Side-chain replacements in a minibinder against an LprI domain protein

The target is a lysozyme inhibitor LprI N-terminal domain-containing protein from Pseudomonadota, possibly represented here by a single domain.

Target sequence: MKKILLAAFLLLPLNAVAEHMDVIEFKMLEGCSMDKYMAIVEDFNEWGEDYGYAAKIAFPLQSNNLTSYYWLGMSANAAAFGKAWDAWRDALGNADSAAAKLSARFAECSENLGRRSYDVF

Starting minibinder, 91 residues: MSLKLYAILATRVIILGEQGPGDPELVRLVRKNARDIVGLYKKSKNPREIRLFRPPAKELDRLLKEGAEVSELGAVAEKAKDIAFAELAKQ

A model of the two together, with the target as the first chain:
């Protein structure tokens, strides 16, 4: 009976925690275009694949601020986001890394305006 | 092919133009997005993309140079949007 109760406890839903959405508000710099920015996002998503982090870009259609764009980064949960974020920041410490090169390309194309996080059910 | 980018840019030209024809900052963004459509066309190396988008891209380029109103840009962007969504539906 105790072993059965332990096994039943271990079979609780794996998605009991919320997905984590990492949102960065940004603007595109004048020298950048949507196709240039999206090419950088595609290359970033190749990097993020190993860390369970995937970005989509939201282009506002109905908003009280139509000049901003939004980076929507999804992770399975907050812990997974934390691992991806630590990996990104650690990689930035090496100027020859893919992360450092991607960071430089993003910086040439956009300016981050703010960051926020959401639980997603 | 850059179909999704054409769809996004064209939709923004239409929607922003409808929401802010008297707002100088929104007009600037409408014109920026229209220029980005022209840029996609000029950079394209895909023969089908070039063939499909040449008419609306050429018309947008002309209208931008003439300083056309955002409503005229929007009307041409409708054509680009329809082409992009029709092609996406085939995938």
């Amino acid at each position: 009976m105790k072993k059965i109760l332990l096994a039943a406890f271990l079979l609780l839903p794996l998605n009991a925690v919320a997905e984590h959405m990492d949102v960065i508000e940004f603007k595109m710099l004048e020298g950048c275009s949507m196709d240039k920015y999206m090419a950088i996002v595609e290359d970033f998503n190749e990097w993020g694949e190993d860390y369970g982090y995937a970005a989509k870009i939201a282009f506002p259609l109905q908003s009280n601020n139509l000049t901003s764009y939004y980076w929507l980064g999804m992770s399975a949960n907050a812990a997974a986001f934390g691992k991806a974020w630590d990996a990104w920041r650690d990689a930035l410490g090496n100027a020859d890394s893919a992360a450092a090169k991607l960071s430089a390309r993003f910086a040439e194309c956009s300016e981050n305006l703010g960051r926020r996080s959401y639980d997603v059910f | 092919m850059s179909l999704k980018l054409y769809a996004i840019l064209a939709t923004r030209v239409i929607i922003l133009g409808e929401q802010g024809p008297g707002d100088p900052e929104l007009v600037r963004l409408v014109r920026k997005n229209a220029r980005d459509i022209v840029g996609l066309y000029k950079k394209s190396k895909n023969p089908r993309e070039i063939r499909l988008f040449r008419p609306p891209a050429k018309e947008l380029d002309r209208l931008l140079k003439e300083g056309a109103e955002v409503s005229e840009l929007g009307a041409v962007a409708e054509k680009a949007k329809d082409i992009a969504f029709a092609e996406l539906a085939k995938q």

The site includes the target's helical residues M34, D35 and M38, strand residues M28 and Y69, and loop residues within L29 to S33 and F59 to T67. The binder faces it with helices 1 and 2. Every structure and every verdict on binding here comes from computation, with nothing measured. Each step makes its replacements in the binder, working from the best design so far and being compared with it.

1. Q: What does N33->H do in helix 2? A: The modelled interaction gets stronger, and H33 is carried forward. Asparagine grazes the target's M34 and Y69, while histidine grazes only Y69. Binder T11 and Q19 lose their contacts with target L61, as does binder L26 with target L66, so the contacts do not explain the gain.

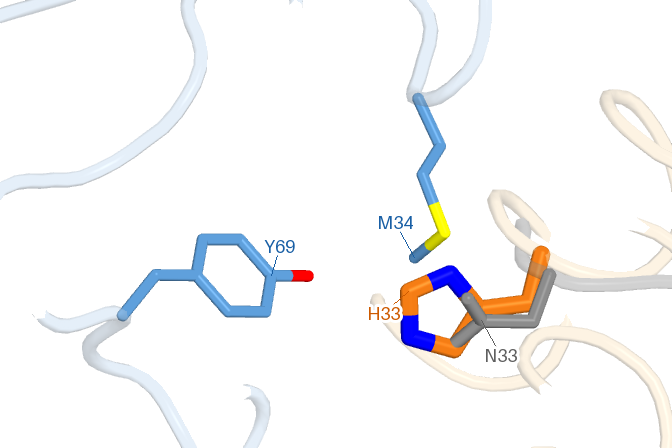
N33->H, with the old side chain gray, the new one orange, and target M34 and Y69 blue. Each close-up shows one of several predicted models, with close polar atoms joined by dashes; the text counts only contacts that most of the models share.

2. Q: How does L9->A fare in helix 1? A: It weakens the modelled interaction, so L9 stays. Both side chains touch target M34, and binder H33 now settles against target Y69. Alanine probably covers less of the nonpolar methionine than leucine does.

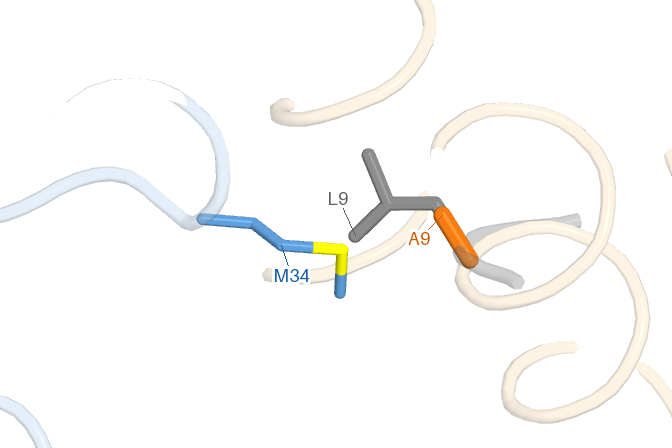
L9->A beside target M34.

3. Q: What follows from E25->S in helix 2? A: The modelled interaction gets much weaker, and E25 is kept. Glutamate lies against target T67, whereas serine makes no lasting contact. The shorter side chain seems unable to reach the loop, and a renewed contact between binder L26 and target L66 does not compensate.

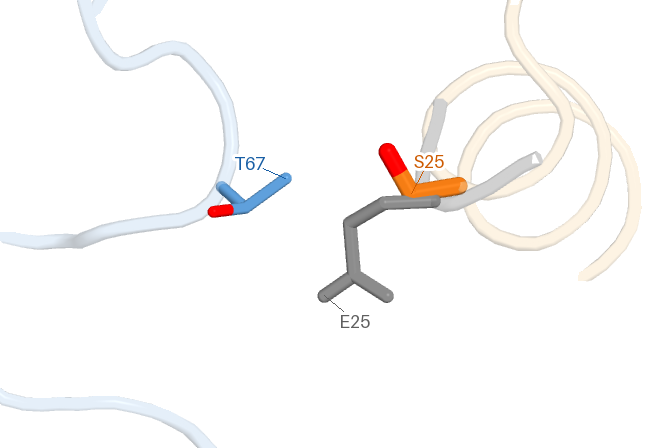
E25->S beside target T67.

4. Q: What happens with K32->R/D36->E, both in helix 2? A: The pair strengthens the modelled interaction, and both are adopted. Lysine hydrogen-bonds to the backbone of target C32; arginine, with its broad array of donors, also bonds to that of target L29. Glutamate keeps aspartate's contact with target S33 and, one carbon longer, adds a hydrogen bond to the target's M34 backbone. Either new bond could help, and this step cannot divide the credit.

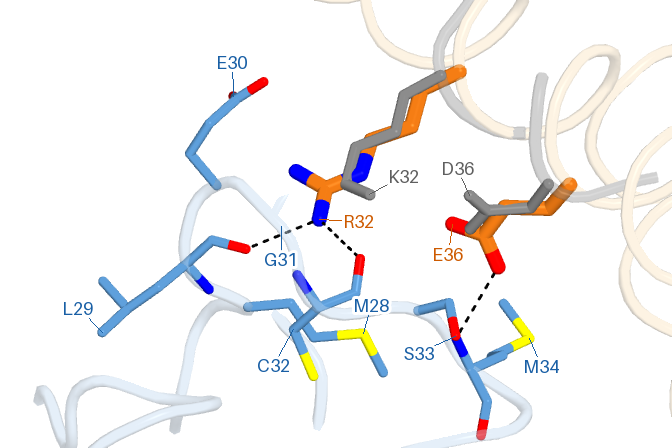
K32->R/D36->E with the target stretch from M28 to M34.

5. Q: And R12->V/E36->T, one in each interface helix? A: The modelled interaction becomes far weaker, and neither is kept. Binder R12 had hydrogen-bonded to the backbone of target P60 and L66, and binder E36 to that of target M34. Now the binder cannot be placed reliably. Valine has no side-chain donor and threonine has little reach, so either replacement might be responsible.

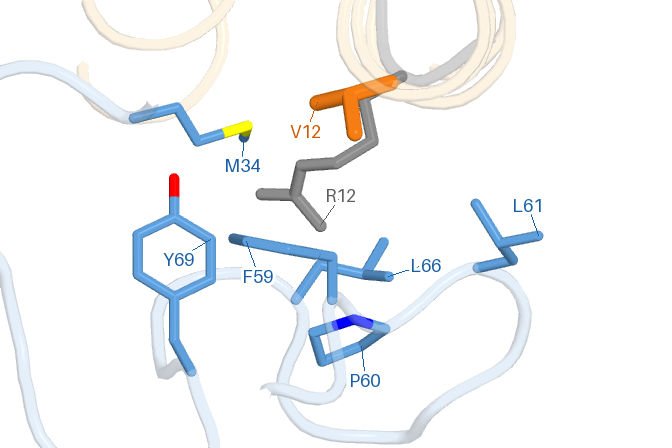
R12->V laid onto the earlier design's pose, with target M34, F59, P60, L61, L66 and Y69.

6. Q: Where does L5->S, early in helix 1, lead? A: To a much weaker modelled interaction, so L5 remains. Leucine rests against target M34 and D35, while the serine variant has no dependable predicted placement. A small polar group is plausibly a poor substitute for a nonpolar one against this target helix.

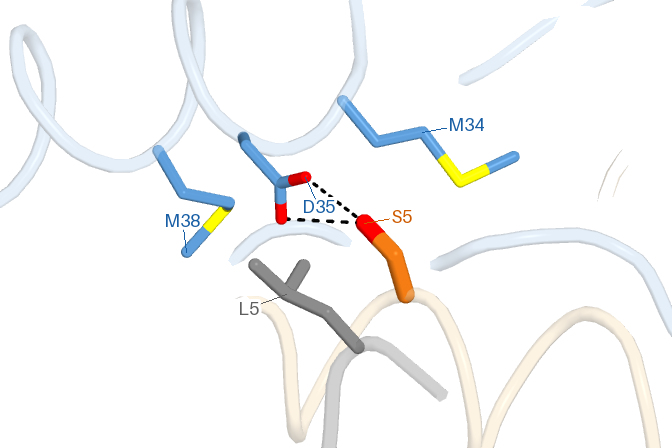
L5->S with target M34, D35 and M38.

7. Q: What about D61->E in helix 3? A: The modelled interaction is essentially unchanged, and the binder keeps D61. Neither acid makes a persistent contact with the target, which probably explains why the extra length matters so little.

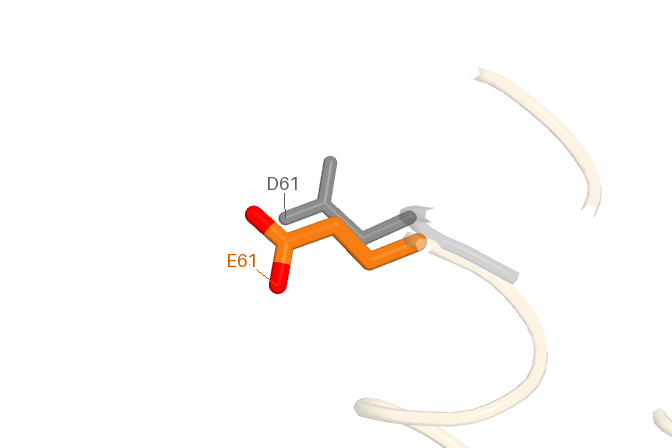
D61->E, with no target residue near enough to draw.

8. Q: What comes of I15->V/L16->V in helix 1? A: A stronger modelled interaction results, and both valines go forward. Binder position 15 still meets target L61, and position 16 still meets target L66. Elsewhere, binder L5 gains contact with target M38, and binder Q19 with target L66. Smaller nonpolar side chains may let the helix sit closer, though neither replacement is tested alone.

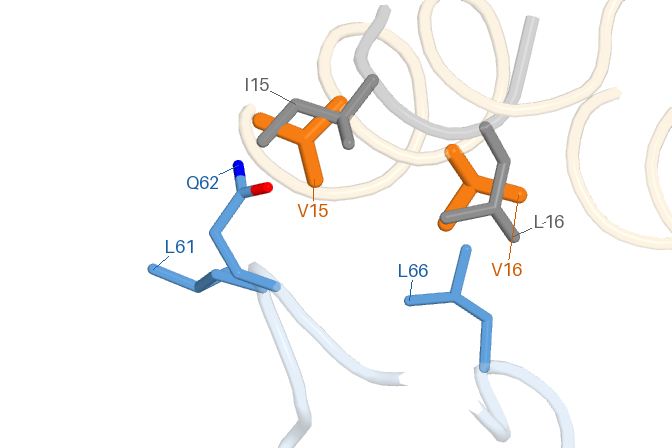
I15->V/L16->V facing target L61, Q62 and L66.

9. Q: How does the design respond to L9->F? A: Its modelled interaction weakens sharply, and leucine stays. Phenylalanine still touches target M34, but binder L5 loses target M34 and M38, and binder R12 loses target Y69. The ring may push the helix away. Together with the alanine result, this suggests a space suited to a medium-sized side chain.

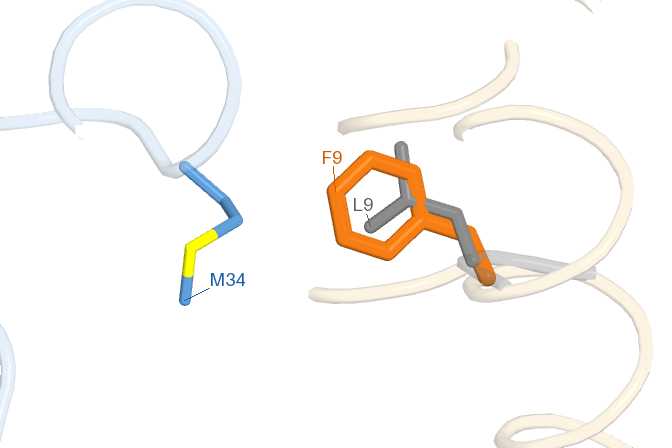
L9->F beside target M34.

10. Q: What is the effect of Q19->R/E36->D, in helices 1 and 2? A: The modelled interaction gets weaker, and the pair is dropped. Binder position 19 stays against target L66, but its backbone hydrogen-bond partner shifts from target L61 to S63. Aspartate retains glutamate's contacts with target S33 and M34. Binder R12 loses target Y69 and binder V16 loses target L66, hinting at a looser fit that either replacement could cause.

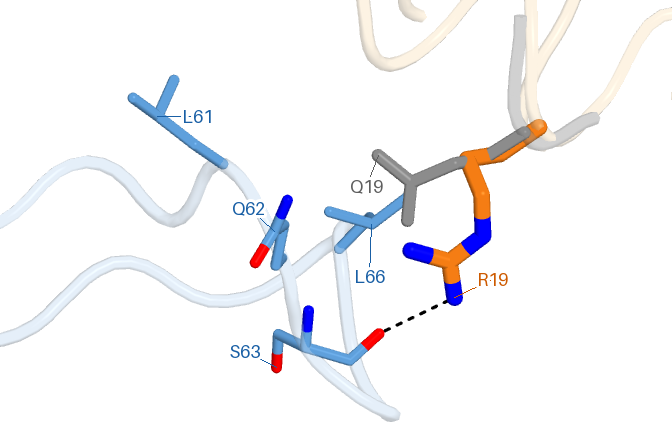
Q19->R with target L61, Q62, S63 and L66.

11. Q: What does E36->D do by itself? A: It makes the modelled interaction weaker, so E36 stays. Aspartate touches target S33 but here lacks the hydrogen bond to the target's M34 backbone. Since that bond survives in step 10, aspartate can apparently form it, though glutamate's length may allow better geometry. This supports a role for E36 in the gain at step 4.

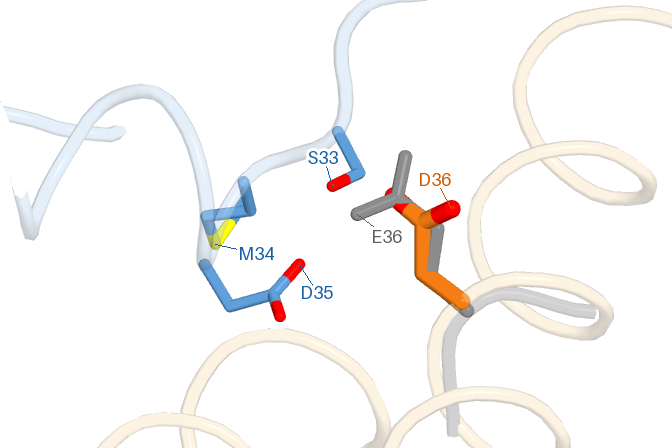
E36->D near target S33, M34 and D35.

12. Q: How does M1->I/Q19->L turn out? A: The modelled interaction is far weaker, and both are discarded. At the binder's N-terminus, a glancing contact moves from target M38 to E42. Leucine at binder position 19 still meets target L66, but its side chain cannot make glutamine's hydrogen bond to the target's L61 backbone. That loss is a plausible cause, although it is not isolated.

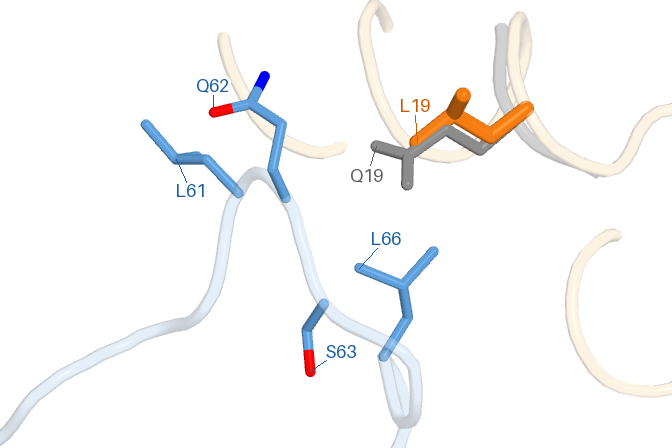
Q19->L with target L61, Q62, S63 and L66.

13. Q: What if helix 2 carries L26->Q/R32->M? A: The modelled interaction weakens greatly, and the best design so far stands. Glutamine stays against target L66, putting a polar group beside a nonpolar one. Methionine gives up arginine's hydrogen bonds to the backbone of target L29 and C32 and only brushes target Y69. Binder Q19 also switches its bond from target L61 to S63, and binder L29 gains target L66. Either replacement could account for the decline.

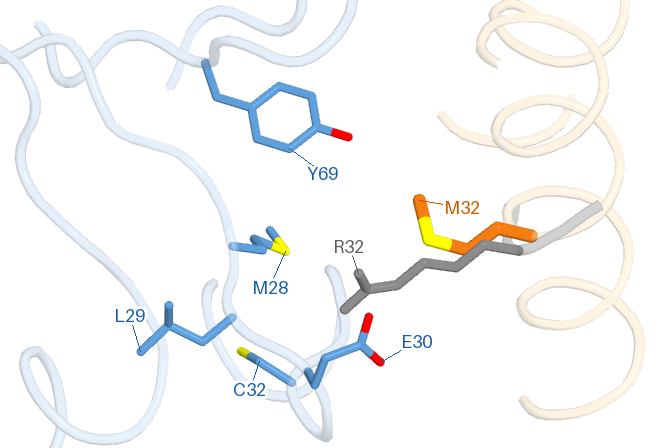
R32->M with target M28, L29, E30, C32 and Y69.

14. Q: What does M1->I/E36->N bring? A: A much weaker modelled interaction, so neither is retained. Isoleucine again skims target E42 in place of M38. Asparagine keeps the hydrogen bond to the target's M34 backbone and adds one to target D35, but leaves target S33. Glutamate's length or charge may matter more than an added bond, though M1->I could share the blame.

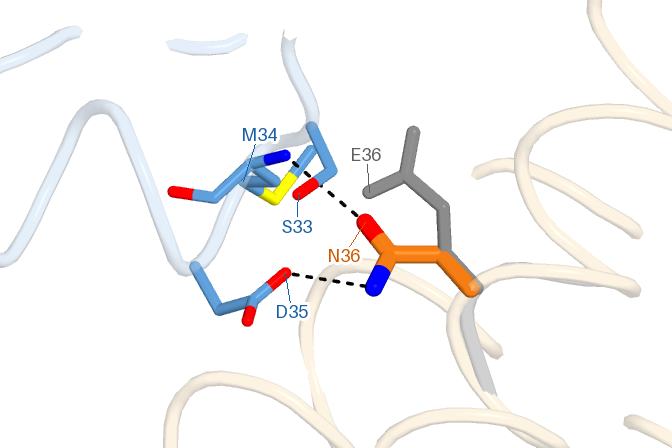
E36->N near target S33, M34 and D35.

15. Q: How about K43->H, late in helix 2? A: The modelled interaction holds about level, and K43 stays. Lysine forms a salt bridge with target D35, while histidine has no consistent partner. The bridge seems to contribute little, as is common for charge pairs exposed to water.

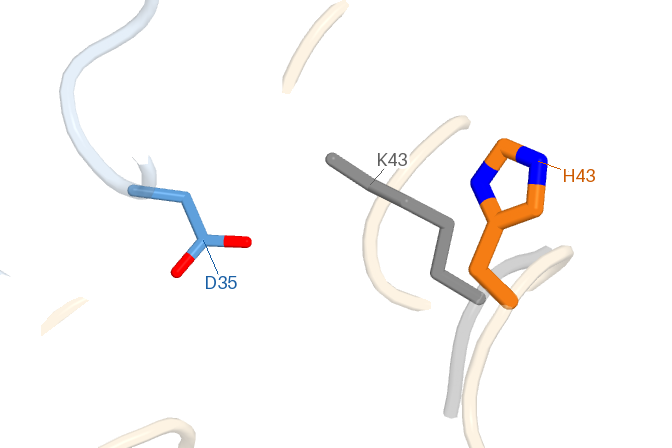
K43->H beside target D35.

16. Q: What results from E36->P? A: The modelled interaction gets far weaker, and glutamate remains. Where E36 had engaged target S33 and M34, there is now no trustworthy arrangement of the complex. Proline cannot supply the side-chain hydrogen bond and, lacking a backbone NH, probably also distorts helix 2.

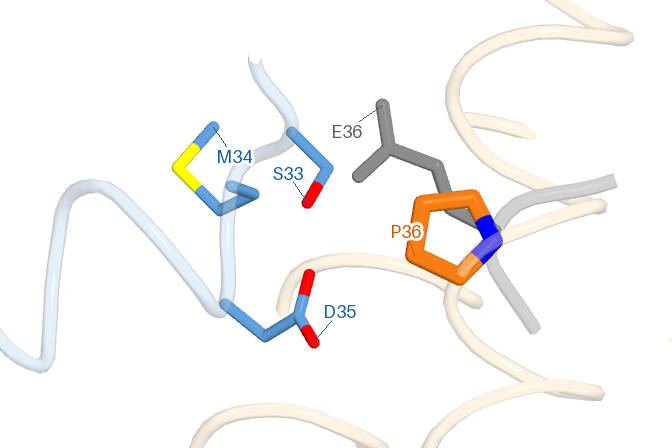
E36->P near target S33, M34 and D35.

17. Q: Where does L5->G leave the design? A: With a weaker modelled interaction, so L5 is kept. Glycine sustains none of leucine's contacts with target M34, D35 and M38. Lost nonpolar contact would fit both this result and the serine one, but the contacts do not explain why serine fares worse.

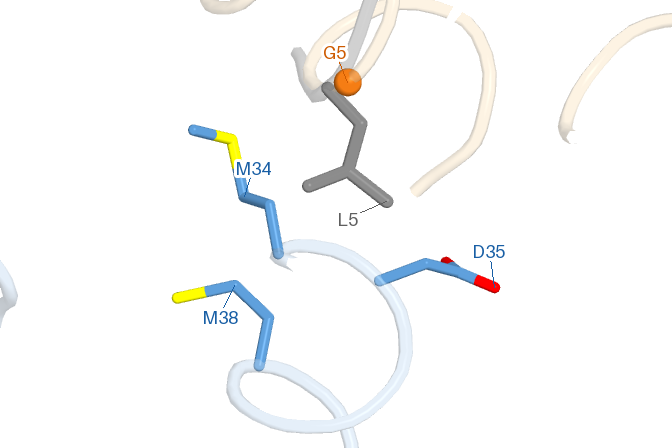
L5->G with target M34, D35 and M38.

18. Q: What happens with L9->P/L26->F, in helices 1 and 2? A: The modelled interaction becomes much weaker, and both leucines stay. Binder L9 had met target M34, and binder L26 target L66, but the variant's position on the target is uncertain. Proline may disrupt helix 1 and phenylalanine may crowd the target loop; their effects cannot be separated here.

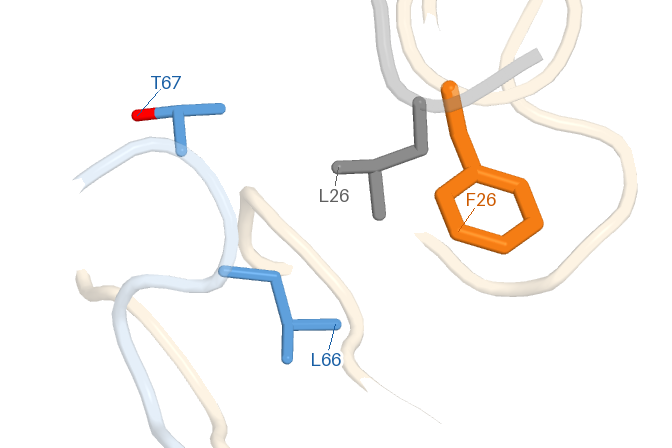
L26->F laid onto the earlier design's pose, with target L66 and T67.

The best design overall is the one from step 8, carrying I15->V/L16->V/K32->R/N33->H/D36->E. Its modelled interaction is far stronger than that of the starting design, and its interface is predicted with confidence.

Final sequence: MSLKLYAILATRVIVVGEQGPGDPELVRLVRRHAREIVGLYKKSKNPREIRLFRPPAKELDRLLKEGAEVSELGAVAEKAKDIAFAELAKQ

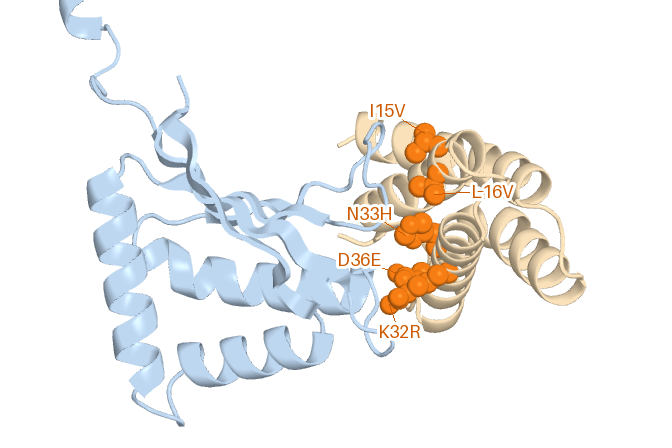
The whole final complex, with the target pale blue, the binder pale orange, and side chains that differ from the start as orange spheres.

So what does this target want from a binder? The predictions favor nonpolar side chains of fitting size along helix 1: leucines at binder positions 5 and 9 against target M34, and the valine pair at 15 and 16 against target L61 and L66. Binder I8, T11, L29 and L40 also line the interface but are not varied.

They also favor long polar side chains that reach the target's backbone. Glutamate at binder position 36 has the most direct support, while the evidence for binder R12, Q19 and R32, as for the nonpolar L26, comes only from paired replacements. Glutamate is preferred to serine at binder position 25, beside target T67, and histidine to asparagine at binder position 33, for no evident structural reason. Binder positions 43 and 61 tolerate the replacements tried.

The predictions argue against shrinking binder positions 5, 9, 25 or 36, placing a bulky ring at 9, putting proline in the interface helices, and trading side chains that hydrogen-bond to the target's backbone for nonpolar ones.